Q: The target is a bacterial DUF2442 domain-containing protein.

Target sequence: MFYKVRDVKPCSNYELLVSFMNGETKLYAVAPLFRKWKPFEMLQSTKGLFEQVKVDAGGYGISWNDEIDLSCNELYHNGVPAR

Starting minibinder: NSVDAEQAEALQAIILEGDEKLFKEMVAKLEKMSEFSIISKIEKALTAVAEENGVSSEKVEKLHKKFVAGLAKGESVSAALRILIEEMREAIEQ

The two are predicted to dock like this:
Amino acid sequence: MFYKVRDVKPCSNYELLVSFMNGETKLYAVAPLFRKWKPFEMLQSTKGLFEQVKVDAGGYGISWNDEIDLSCNELYHNGVPAR
Amino acid sequence: NSVDAEQAEALQAIILEGDEKLFKEMVAKLEKMSEFSIISKIEKALTAVAEENGVSSEKVEKLHKKFVAGLAKGESVSAALRILIEEMREAIEQ
Repeated sequence: MFYKVRDVKPCSNYELLVSFMNGETKLYAVAPLFRKWKPFEMLQSTKGLFEQVKVDAGGYGISWNDEIDLSCNELYHNGVPAR
Repeated sequence: NSVDAEQAEALQAIILEGDEKLFKEMVAKLEKMSEFSIISKIEKALTAVAEENGVSSEKVEKLHKKFVAGLAKGESVSAALRILIEEMREAIEQ
């Protein structure tokens, strides 16, 4: 089953509230990626960039720009259920 | 993002038609990206092609993990992508 994204809402502390087309909602923490993937550091250092996240066409992921993006599978498998 | 949709369309044409020119163009574009971006963009494109062609998410996950492992071991983008394309074509033809 493909876990396509329906909607993404940027929240405090570099968390994302991700709604999936299957009806599930998960909270995904972006902060751990700052140390793993250098392009993600721009989300901290560029004011307003984190909040500009958008769902990709077809829901196959989300993007802040061409260099910073996450797949729907990453969001689903490494997100935690939101109440 | 129009770039992600264009990559999915190109990948599908390469898989179904074996277009060597499109393959080389895709490799050239990917080689200009960071490894993280390559991994993410290929996963999104592969997922889109798989949904369109009835390939299971379990197969996509397996192929993508193999692609990532290949890059981590030092395989070229060209070599890793060629394996992914061949296996995806086989999966579609089943």

A: Every structure and outcome discussed here is a computational prediction, not a measurement.

Q: What does Glu43Lys, in the binder's third helix, do?

A: It is expected to reduce affinity sharply. Glu43 rests against the target's Ser71 and Asn73 and hydrogen-bonds to both. With lysine, no reliable complex emerges, so a long, positive side chain probably suits this polar spot poorly. The starting design remains the incumbent, the best so far.

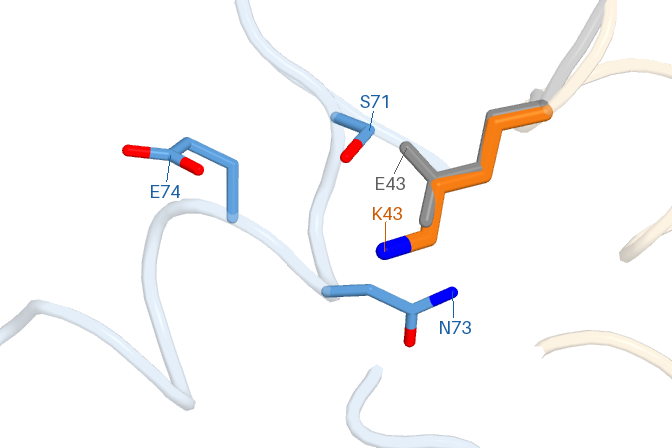
Glu43Lys is overlaid on the earlier pose near target Ser71 and Asn73, with the old side chain gray, the new orange and target residues blue. Throughout, dashed lines are the polar contacts of just the one model drawn; the text follows the consensus of the predictions, so the two can differ.

Q: And Lys44Met, next door?

A: This candidate scores far below the incumbent. Lys44 forms salt bridges with the target's Asp56 and Asp69 and lies against its Tyr60 and Ser71. Methionine's placement is uncertain, but losing the charge that pairs with those aspartates is the likely cost.

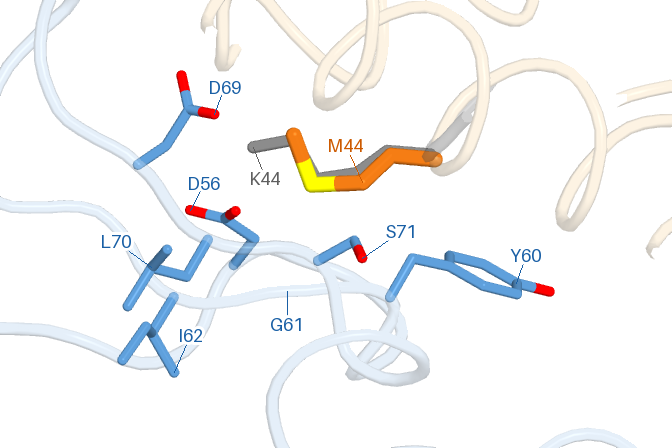
Lys44Met is shown with target Asp56, Tyr60 and Asp69.

Q: What about Ser40Asp, a turn earlier?

A: It ranks far worse. Ser40 hydrogen-bonds to the target's Asp69, whereas the candidate finds no dependable binding position. Repulsion between the two carboxylates is a plausible reason.

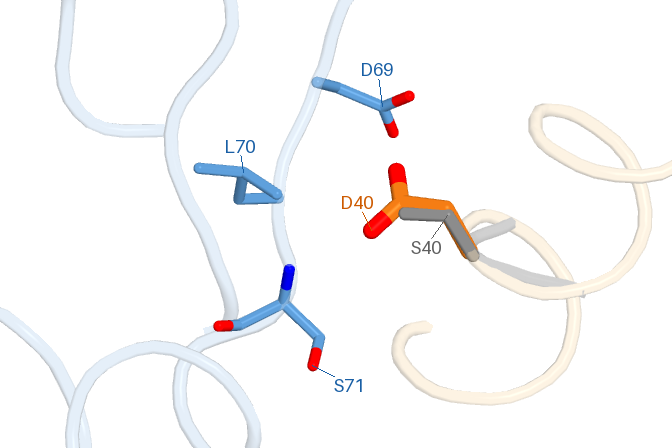
Ser40Asp is overlaid on the earlier pose beside target Asp69.

Q: And Ser40Thr?

A: It is predicted to bind far better and becomes the incumbent. The hydrogen bond gives way to packing against the target's Asp69 and Leu70, suggesting that threonine's extra methyl group fills space serine leaves open.

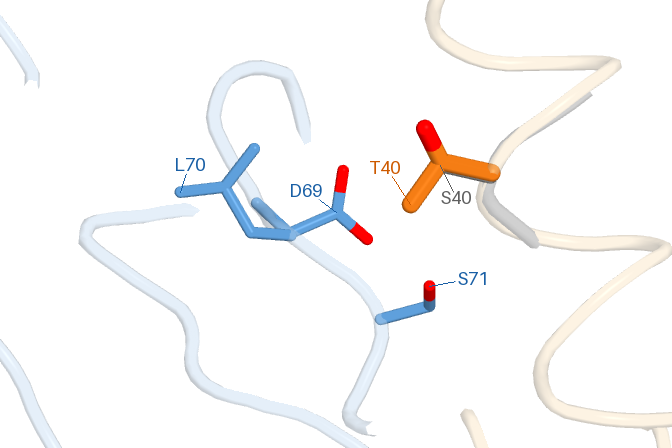
Ser40Thr is shown with target Asp69 and Leu70.

Q: How do Lys41Thr and Thr47Tyr fare with Glu61Ile, in the fourth helix?

A: Together they score far below the incumbent. Lys41 has a salt bridge to target Asp69 and a hydrogen bond to the backbone of target Asp66. Thr47 sits against target Phe2 and Tyr60, while Glu61 only grazes target His77. The new contacts are uncertain; lost charge pairing or crowding by tyrosine could each be responsible.

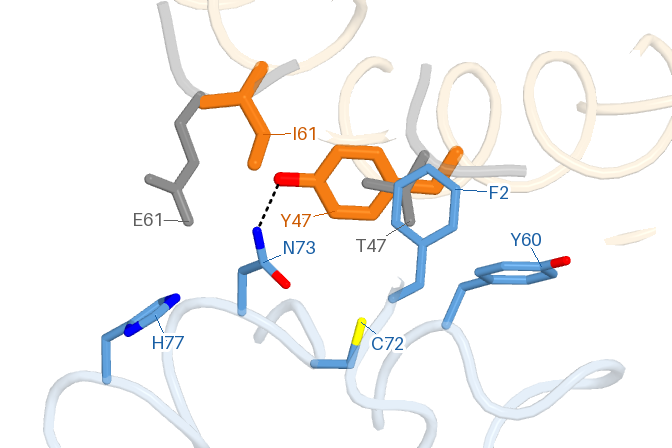
Thr47Tyr and Glu61Ile appear with target Phe2, Tyr60 and His77.

Q: What happens with Thr40Val?

A: It ranks about level, so threonine stays. Valine has a similar branched shape and meets the same target residues, Asp69 and Leu70. Shape therefore seems to matter more here than the hydroxyl.

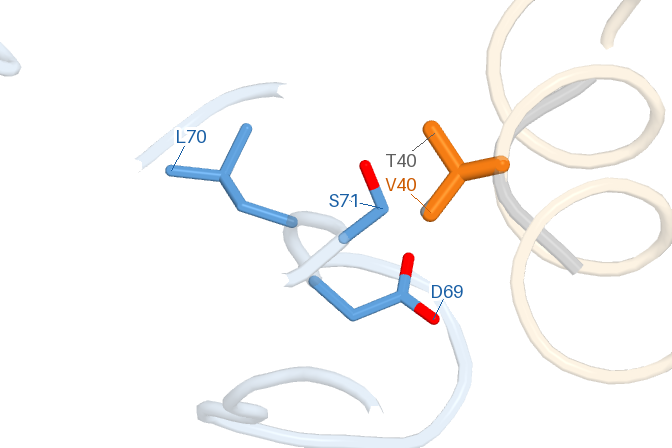
Thr40Val is shown beside target Asp69 and Leu70.

Q: And Phe36His, early in the third helix?

A: This mutation is expected to enhance affinity and is carried forward. Histidine keeps the ring contacts with target Trp37 and Phe40, trading contact with target Leu70 for a hydrogen bond to the backbone of target Asp69. Elsewhere, binder Asn1 gains a hydrogen bond to target Asp66, and binder Lys44 reaches target Gly61 and Ser63, so the benefit may be spread out.

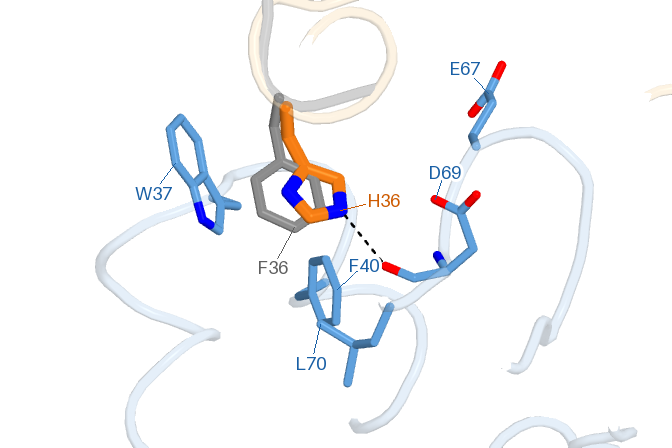
Phe36His appears among target Trp37, Phe40 and Asp69.

Q: What of Val3Ile and Asp4Glu in the first helix, with Glu51Ile in the third?

A: The candidate ranks far worse. Ile51 still touches target Phe2 and Tyr60, but lacks glutamate's salt bridge to target Lys4 and its hydrogen bond to that tyrosine. Ile3 and Glu4 gain contacts, though Glu4 stays near the target's like-charged Asp56 and Asp69, and binder Asn1 and Glu61 lose hydrogen bonds. Removing Glu51 is a plausible cause, but its effect is not isolated.

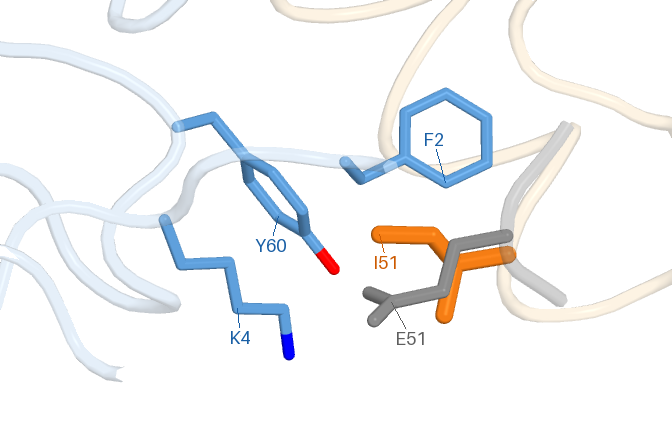
Glu51Ile is shown with target Phe2, Lys4 and Tyr60.

Q: How about His36Lys, Lys44Phe and Thr47Asn?

A: Predicted binding is far worse. The mutations remove the ring beside target Trp37 and Phe40, the charge paired with target Asp56 and Asp69, and the threonine against target Phe2 and Tyr60. No trustworthy arrangement results, and the three effects cannot be separated.

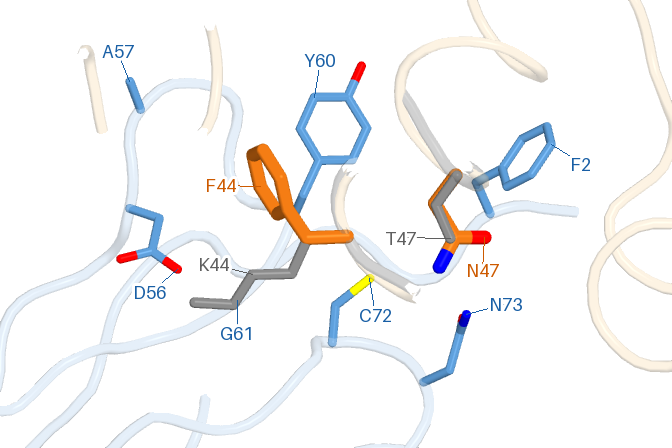
Lys44Phe and Thr47Asn are overlaid on the earlier pose near target Phe2, Asp56 and Tyr60.

Q: And Asp4Glu with Ser34Leu and Ser37Phe?

A: These score far below the incumbent, with the binder's position unresolved. Ser34, in a loop, only brushes target Pro39, but Ser37 hydrogen-bonds to the backbone of target Glu67. Phenylalanine cannot make that bond and may be too bulky, while Glu4 keeps a negative charge at a position near the target's aspartates. Any of the three could contribute.

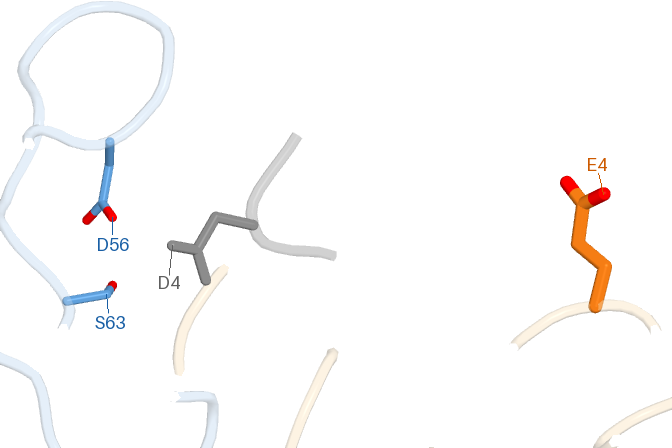
Asp4Glu is overlaid on the earlier pose near target Asp56 and Ser63.

Q: What comes of Gln7Arg, His36Phe and Glu43Asp?

A: This candidate ranks better and takes over as incumbent. The shorter Asp43 keeps the hydrogen bonds to target Ser71 and Asn73 and sits snugly against both. Phe36 regains target Leu70 but gives up the backbone bond, binder Lys44 loses some contacts, and neither residue at position 7, in the first helix, touches the target consistently. Since histidine alone scores above phenylalanine, the other mutations may supply the gain, but the contacts do not settle it.

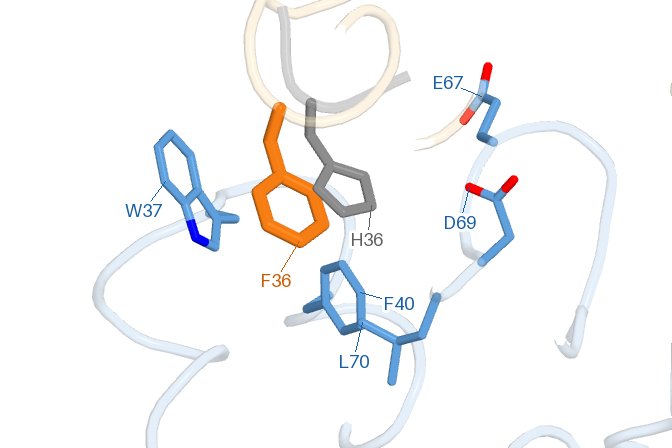
His36Phe appears with target Trp37, Phe40 and Leu70.

Q: And Phe36Leu, Glu51Ala and Glu61Ile?

A: They are expected to reduce affinity greatly. Leu36 no longer reaches target Leu70, and Ala51 loses the salt bridge to target Lys4 and the hydrogen bond to target Tyr60. Position 61 remains marginal. Suspicion again falls on losing Glu51, though again it changes in company.

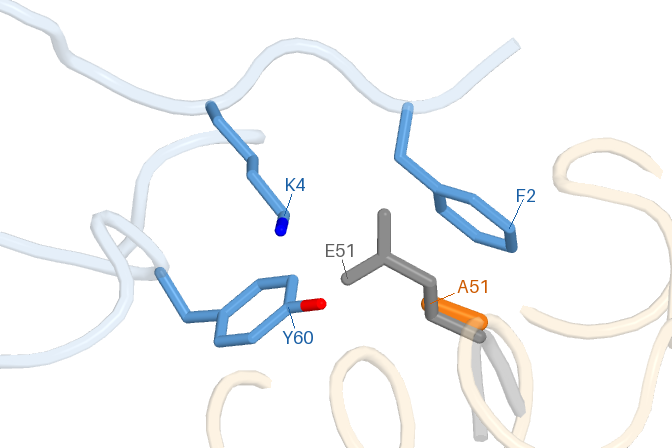
Glu51Ala is shown with target Phe2, Lys4 and Tyr60.

Q: What do Val3Pro, Ala48Arg and Ala50Gly do?

A: They score above the incumbent, and all three are kept. In the third helix, Arg48 lies against target Tyr60 as alanine does, perhaps offering the ring more surface, while Gly50 nearly loses contact with target Phe2. Pro3 just skims target Asp66. Binder Val60 and Glu61 now meet target Phe2 and Asn73, respectively, so the fourth helix may settle closer. No single mutation can be credited.

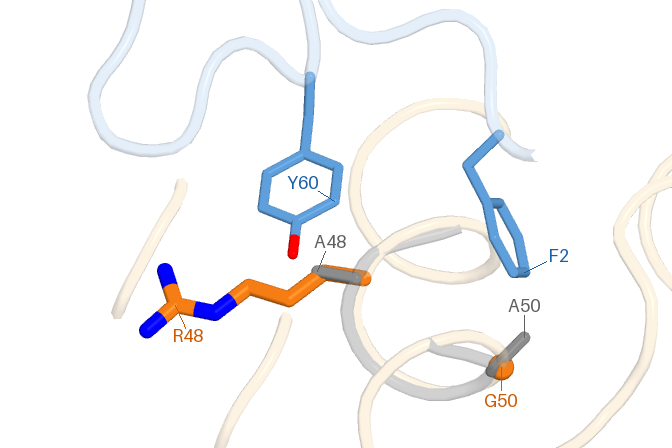
Ala48Arg and Ala50Gly appear beside target Phe2 and Tyr60.

Q: And Ser56Asn, in the loop before the fourth helix?

A: Predicted affinity is essentially unchanged, and serine stays. Either residue only grazes target Phe2, which fits a peripheral position. Binder Phe36 loses contact with target Leu70 at no evident cost.

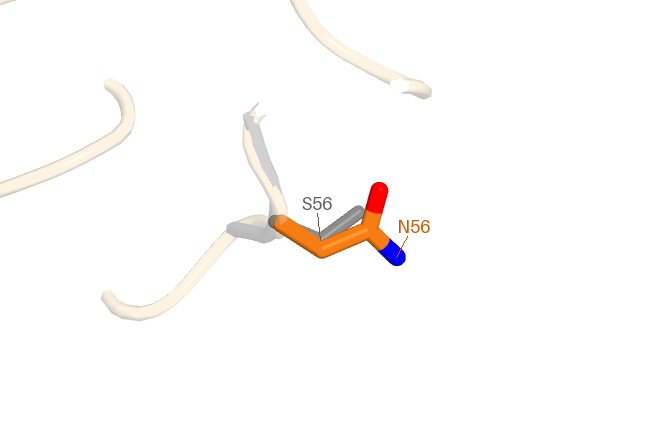
Ser56Asn is shown with no target residue close enough to draw.

Q: How does Phe36Tyr compare?

A: It scores about the same, so phenylalanine remains. Tyrosine keeps target Trp37 and Phe40 as partners and exchanges the contact with target Leu70 for a hydrogen bond to the backbone of target Asp69. Histidine makes that bond too, so the bond alone apparently does not ensure a gain.

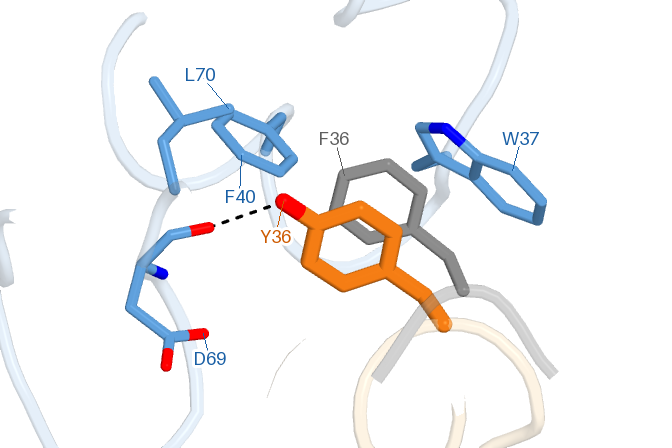
Phe36Tyr appears with target Trp37, Phe40 and Asp69.

Q: What about Asp43Ser?

A: It ranks on a par with the incumbent and is not adopted. Serine keeps the hydrogen bond to target Ser71 but loses the one to target Asn73. A negative charge thus seems dispensable here.

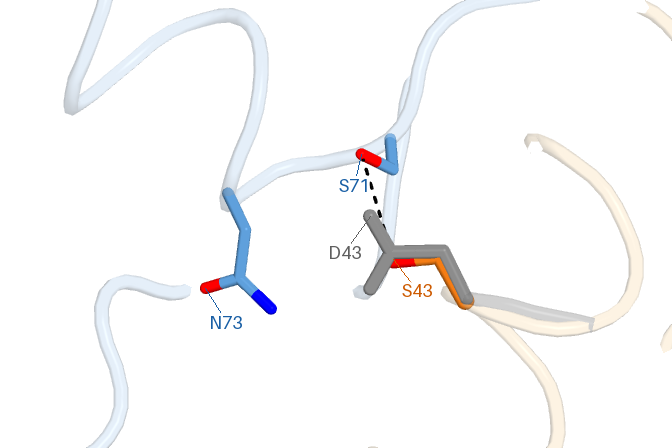
Asp43Ser is shown beside target Ser71 and Asn73.

Q: And Thr40Ala, Glu51Asn and Ser57Asp?

A: The candidate is predicted to bind worse. Ala40 gives up threonine's close fit against target Asp69 and Leu70. Asn51 retains the hydrogen bond to target Tyr60 but not the salt bridge to target Lys4. In the fourth helix, Asp57 preserves serine's contacts with target Met1 and Phe2, making the other two mutations likelier causes.

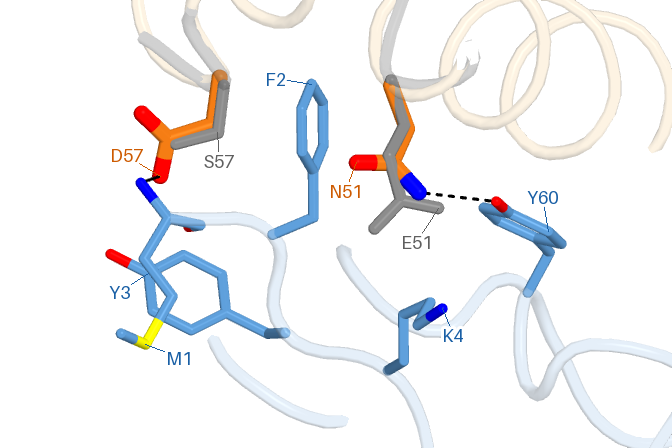
Glu51Asn and Ser57Asp appear with target Met1, Phe2, Lys4 and Tyr60.

Q: Which design is best overall?

A: The one carrying Val3Pro, Gln7Arg, Ser40Thr, Glu43Asp, Ala48Arg and Ala50Gly. It ranks far better than the start, and its interface is predicted with confidence.

Its sequence is: NSPDAERAEALQAIILEGDEKLFKEMVAKLEKMSEFSIITKIDKALTRVGEENGVSSEKVEKLHKKFVAGLAKGESVSAALRILIEEMREAIEQ

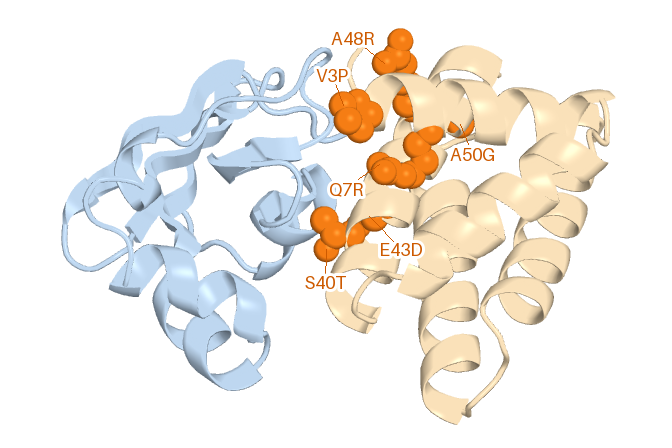
The whole complex shows the target in pale blue and the binder in pale orange, with side chains that differ from the start as orange spheres.

Q: What does this target want from a binder?

A: The predictions favor an interface carried by the binder's third helix, with matched charges: Lys41 and Lys44 facing the target's acidic patch at Asp56 and Asp69, and Glu51 facing its Lys4. Of these, only Lys44 is tested alone.

They also favor an aromatic ring at binder position 36 against target Trp37 and Phe40, a small branched residue at 40, and a hydrogen-bonding partner for target Ser71 at 43, such as aspartate or serine. Binder Thr47, Arg48, Ser57 and Val60 cover the surface around target Phe2 and Tyr60.

They disfavor aspartate at 40, lysine at 43 and an uncharged side chain at 44. On the weaker evidence of combined mutations, they also argue against bulky rings at 37 or 47 and against removing the charge at 41 or 51.